Nanobody designs against a SET domain-containing protein-lysine N-methyltransferase

Target sequence: MYRIEDQVYAKETGHYGKSLFAKKSFKKDELVFVAFGPIVNQATKYTIPIDYQLKIDPTRPEGNLCKYICHSCEPNLGIRERTLFVAFKDIEKDEEVTVDYAMLGYEYGNELSGEERICHCGRESCRGKLGCYKELLQNLREKYRGYISDYLLKI

Starting nanobody, numbered sequentially along the chain: QVQLVESGGGLVQPGGSLRLSCAASGFTSDNKVLGWFRQDPGKEREFVAALHWRTGVTAYADSVKGRFTISRDNAKNTLYLQMNNPKPEDTAVYYCARAPINRRKGAKLLPDYWGQGTQVTVSS

All structures and binding outcomes here are computed predictions, with no experimental affinity measurements behind them.

Design 1. Compared with the starting nanobody, the binder carrying R103N shows essentially no change in predicted affinity. Arg103, in CDR3, forms a salt bridge with target Glu96 and hydrogen bonds to the backbone of His71 and Cys121. Asn103 gives these up and rests against target Tyr16, Cys70 and Cys121, so the salt bridge appears dispensable. The starting sequence remains the incumbent.

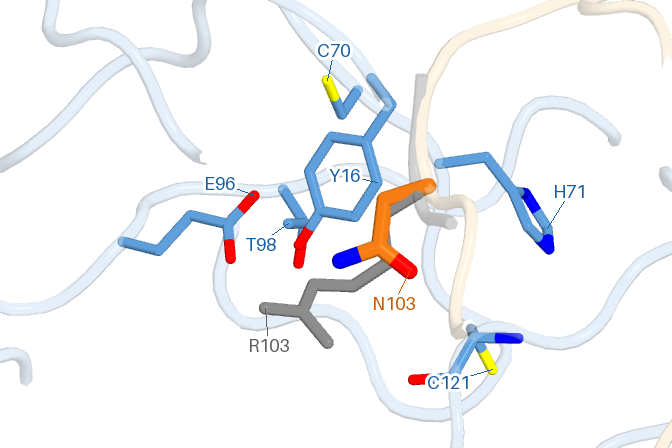
R103N near target Tyr16, Cys70, Glu96 and Cys121, with the old side chain gray, the new one orange and target residues blue. Throughout, dashed lines are the polar contacts of just the one model drawn; only those that persist from model to model count as bonds in the text.

Design 2. The A59F variant's modelled grip on the target is far looser than before. Ala59, in CDR2, touches target Gly114 and Ile118, and the phenyl ring additionally reaches Arg117 and Lys129. However, binder Asn31 loses its hydrogen bonds to the target backbone, suggesting that the extra bulk shifts the nanobody. The substitution is dropped.

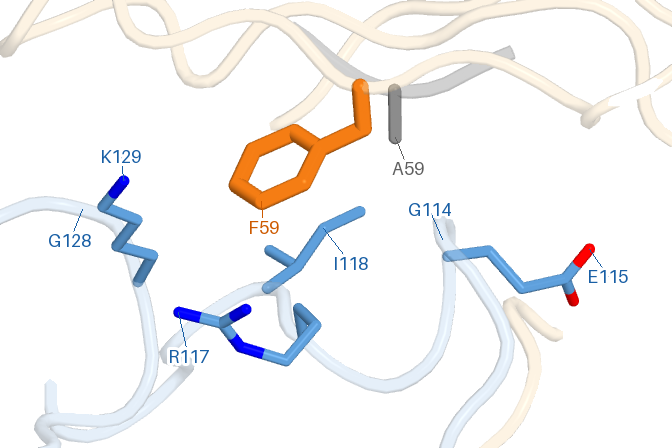
A59F beside target Gly114, Arg117, Ile118 and Lys129.

Design 3. I101P is predicted to render the binder more potent at binding the target. Ile101, in CDR3, lies against target Cys121 and Gly122, while proline keeps only Gly122. The contacts do not explain the gain, but a proline following binder Pro100 may stiffen the loop in a useful shape. This design becomes the incumbent.

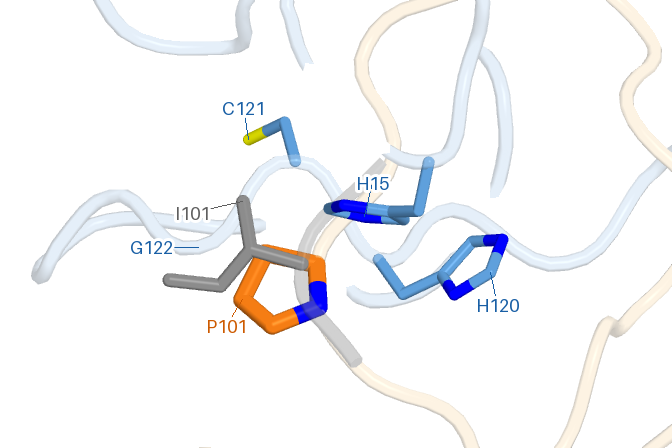
I101P beside target His120, Cys121 and Gly122.

Design 4. Relative to the incumbent, the binder carrying K108E shows a loss of predicted affinity. Lys108, in CDR3, sits against target Glu115 and Glu116, whereas glutamate touches only Glu115. Replacing a positive charge with a negative one beside this acidic pair probably introduces repulsion. Lys108 stays.

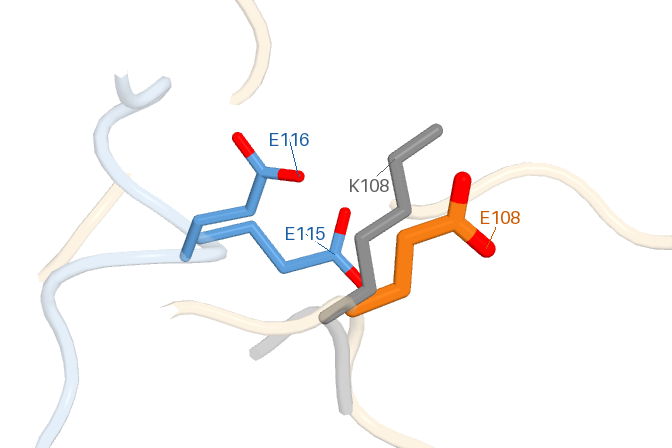
K108E beside target Glu115 and Glu116.

Design 5. With R103N, R104H and K105R together, the predicted grip is tighter than before. Asn103 hydrogen bonds to target Glu96 in place of the salt bridge, and a positive charge near target Arg123 disappears. His104 trades arginine's bonds to the backbone of target Tyr16 and Lys18 for bonds to His71 and Ile118, nestling among Tyr16, His120 and Leu130. Position 105 switches its backbone partners from target Lys45 and Thr47 to Lys18 and Lys67, with the arginine lying along Tyr46, Tyr68, Cys70 and Tyr101. R103N alone was neutral, and no single substitution can be credited for this rearrangement of CDR3. All three are carried forward.

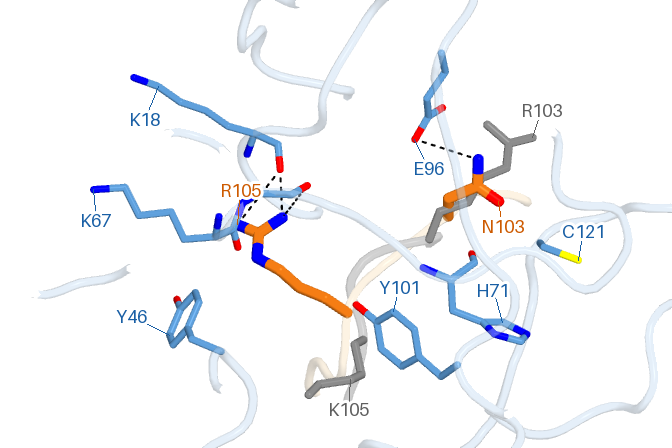
K105R and R103N among target Lys18, Tyr46, Lys67, Tyr68, His71 and Glu96.

Design 6. R54K, H104K and R105G together render the binder far less potent in the prediction. In CDR2, Lys54 keeps the hydrogen bond to the backbone of target Glu124 but not the salt bridge. Lys104 loses histidine's contacts with target His71, Ile118, His120 and Leu130, turning toward Lys18 and Cys70. Gly105 has no side chain to replace arginine's bonds and only grazes the target. Any of these losses could contribute, and the incumbent stands.

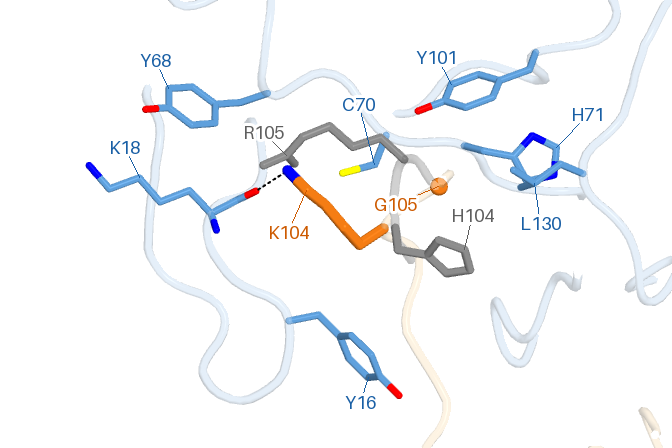
H104K and R105G near target Tyr16, Lys18, Tyr68, His71 and Leu130.

Design 7. Against the incumbent, the binder carrying V33S shows a large loss of computed affinity. Val33, in CDR1, makes nonpolar contact with target Ile118 and His120. Serine offers a hydrogen bond to His120 instead, while binder Pro100 loses its backbone bond to that residue. A small polar group seems a poor substitute for valine's snug fit, and Val33 stays.

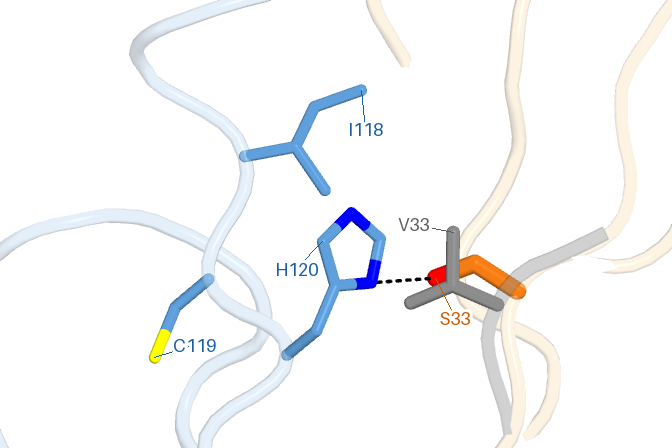
V33S beside target Ile118, Cys119 and His120.

Design 8. The L109E variant's grip is predicted to be much looser than before. Leu109, in CDR3, leans on target Glu115 and bonds to it through its own backbone. Glutamate touches target His120 but loses that bond and brings a like charge close to Glu115. As at position 108, repulsion is the likely cause, and the substitution is discarded.

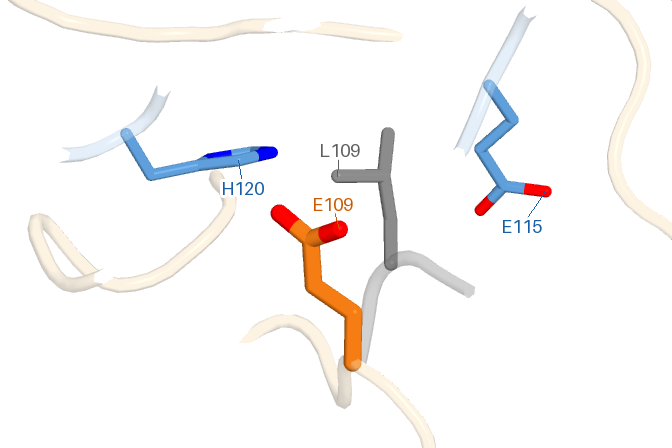
L109E near target Glu115 and His120, with the old binder superimposed on the new pose.

Design 9. P100A, K108F and L110E, all in CDR3, render the binder far less potent in the model. Ala100 loses proline's contact with target His15 and Tyr16. Phe108 touches target Glu115 and Glu116 but has no charge to complement them, and Glu110 puts an acid where leucine covered His15 and Tyr16. Binder His104 also loses its backbone bond to target His71. The effects cannot be separated, and none of the substitutions is kept.

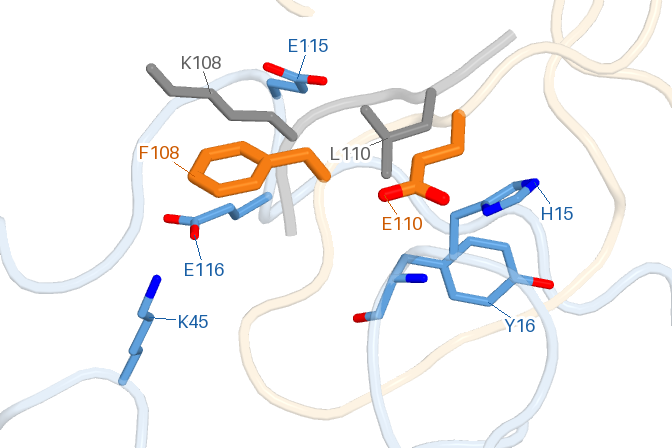
K108F and L110E near target His15, Tyr16, Glu115 and Glu116.

Design 10. Compared with the incumbent, the binder carrying G106W shows a steep fall in predicted affinity. Gly106, in CDR3, makes a backbone hydrogen bond to target Lys45. Tryptophan loses it while spreading across target Lys45, Tyr46, Tyr101, Tyr108, Leu112 and Leu130, and binder Val33 and Ala59 slip off target Ile118. The loop may need glycine's small size or backbone freedom more than added surface. Gly106 stays.

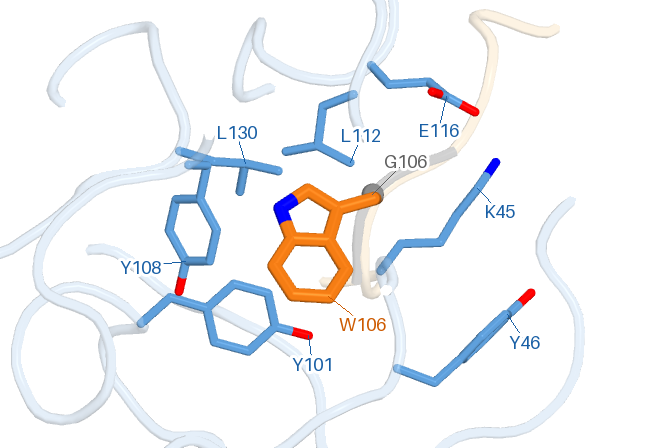
G106W among target Lys45, Tyr46, Tyr101, Tyr108, Leu112 and Leu130.

Design 11. The N102G variant's computed grip is tighter than before. Asn102, in CDR3, touches target Tyr16 and bonds to the backbone of Thr13 and His120. Glycine gives up Thr13 and Tyr16 but keeps the backbone pairing with His120 and adds a further bond to it, while binder Pro100 moves its backbone bond from target His120 to Tyr16. Removing the side chain plausibly lets the main chain settle better. This design is the new incumbent.

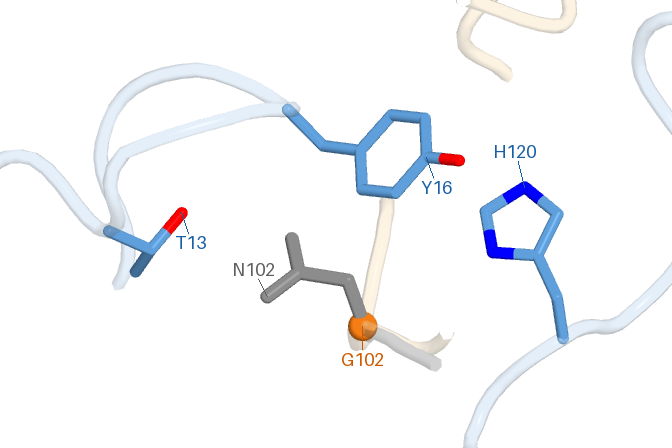
N102G beside target Thr13, Tyr16 and His120.

Design 12. G106M is expected to render the binder less potent at binding the target. Methionine covers much the same target patch as tryptophan, including Tyr101, Tyr108, Leu112 and Leu130, and likewise forfeits glycine's backbone bond to Lys45. Binder His104 also loses its bond to target Ile118. Even a flexible side chain appears to disturb the loop here, so the incumbent is unchanged.

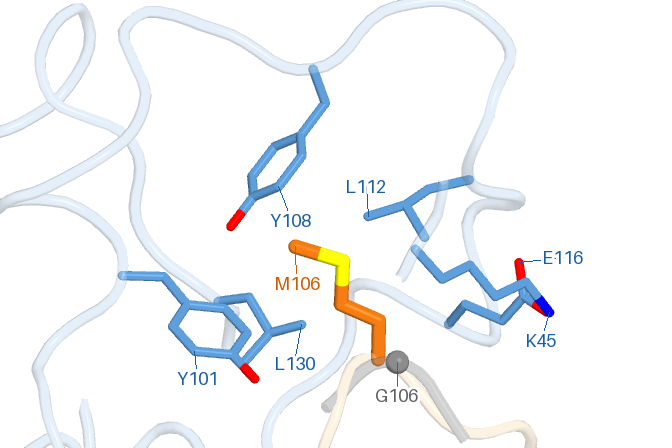
G106M among target Lys45, Tyr101, Tyr108, Leu112 and Leu130.

Design 13. Relative to the incumbent, the binder carrying N103V shows about the same predicted affinity. Valine exchanges asparagine's hydrogen bond to target Glu96 for contact with Cys70, His71, Thr98 and Cys121. Together with design 1, this suggests that the position tolerates quite different chemistries. Asn103 is retained.

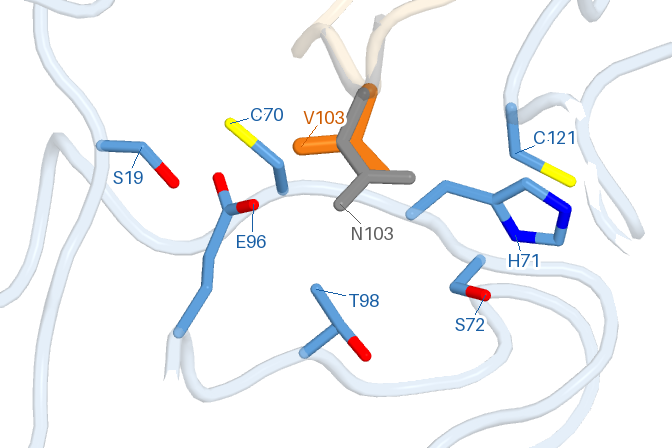
N103V near target Cys70, His71, Glu96, Thr98 and Cys121.

Design 14. With T55L, P100R and P101S, the modelled grip is looser than before. In CDR2, Leu55 adds target Cys126 to threonine's contact with Arg127, while binder His52 loses Cys126. Arg100 keeps proline's contacts with target His15 and Tyr16, and position 101 only brushes the target before and after. The contacts explain little, though removing both prolines may make CDR3 too flexible. The incumbent stands.

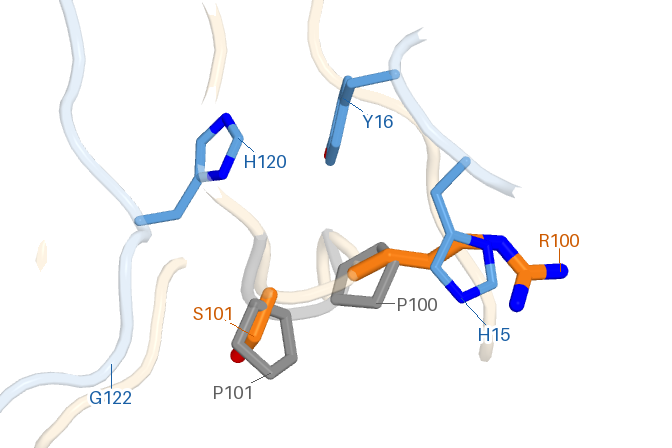
P100R and P101S near target His15, Tyr16, His120 and Gly122.

Design 15. N31I renders the binder less potent, according to the prediction. Asn31, in CDR1, hydrogen bonds to the backbone of target Gly122 and Arg123. Isoleucine's side chain cannot make such bonds and finds no stable contact, and binder Arg54 also loses its salt bridge with target Glu124. This stretch of exposed backbone seems to call for a polar partner, and Asn31 stays.

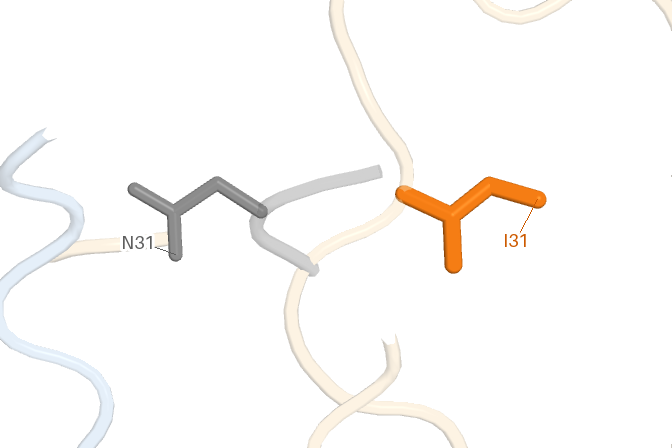
N31I, with the old binder superimposed on the new pose and no target residue near enough to draw.

Design 16. Against the incumbent, the binder carrying R105L shows a loss of predicted affinity. Leucine still touches target Tyr46 and Cys70, but loses Tyr68 and arginine's hydrogen bonds to the backbone of Lys18 and Lys67. Binder His104 also loses its bond to target Ile118. Arginine's reach and hydrogen-bonding tip probably both matter, and it is kept.

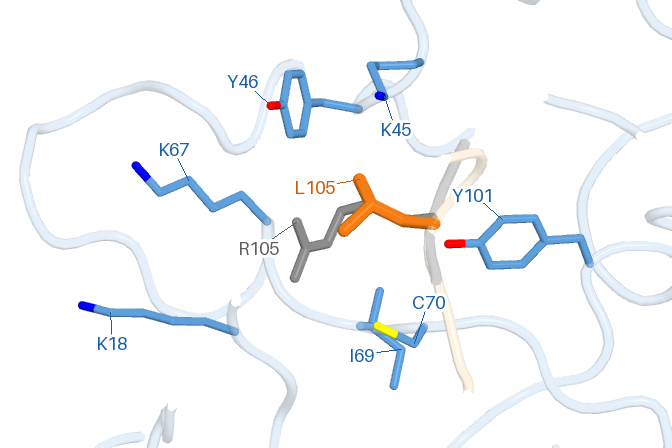
R105L near target Lys18, Tyr46, Lys67 and Cys70.

Design 17. With V33F, T55V and P100L, the predicted grip is looser than before. Phe33 keeps target Ile118 and His120 and extends to Gly128, while Val55 and Leu100 reproduce the contacts of the residues they replace. Binder His52 loses target Cys126 and Gly128, and binder Ala59 loses target Gly114. The larger ring may crowd CDR2 away, but this design does not isolate it. The incumbent stands.

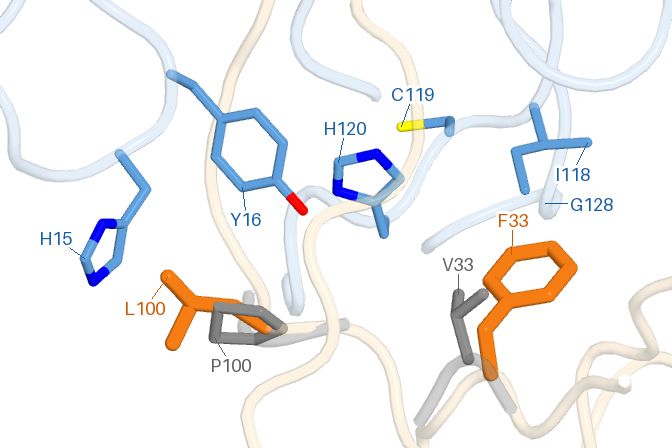
V33F and P100L near target His15, Tyr16, Ile118, His120 and Gly128.

The best design overall is design 11, carrying I101P, N102G, R103N, R104H and K105R. It is predicted to bind far better than the starting nanobody, with a confidently modelled interface.

Final sequence: QVQLVESGGGLVQPGGSLRLSCAASGFTSDNKVLGWFRQDPGKEREFVAALHWRTGVTAYADSVKGRFTISRDNAKNTLYLQMNNPKPEDTAVYYCARAPPGNHRGAKLLPDYWGQGTQVTVSS

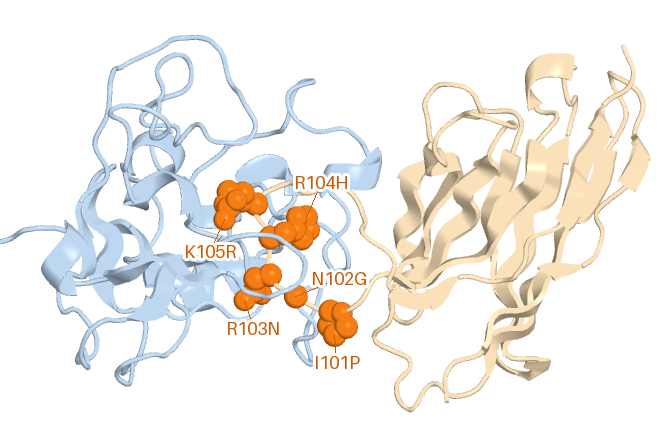
The whole final complex, with the target pale blue, the binder pale orange and side chains that differ from the start as orange spheres.

The predictions favor a binder whose CDR3 carries the interface, largely through hydrogen bonds involving backbone atoms. Proline at 101 appears to shape the loop, and glycines at 102 and 106 let its main chain meet target His120 and Lys45. Position 105 favors a long hydrogen-bond donor, arginine, reaching the backbone of target Lys18 and Lys67. His104 fits among target Tyr16, His120 and Leu130, and Pro100 and Leu110 cover target His15 and Tyr16, although none of these was tested alone. Position 103 is permissive.

Outside CDR3, the predictions favor polar Asn31 against the backbone of target Gly122 and Arg123, and compact, nonpolar Val33 and Ala59 against target Ile118. Arg54 pairs with target Glu124, though its separate contribution is unknown. Near target Glu115 and Glu116, lysine at 108 and leucine at 109 are preferred to acids, which are best avoided. The predictions also disfavor bulk at 59 or 106, serine at 33, and hydrophobic replacements for the hydrogen-bonding side chains at 31 and 105.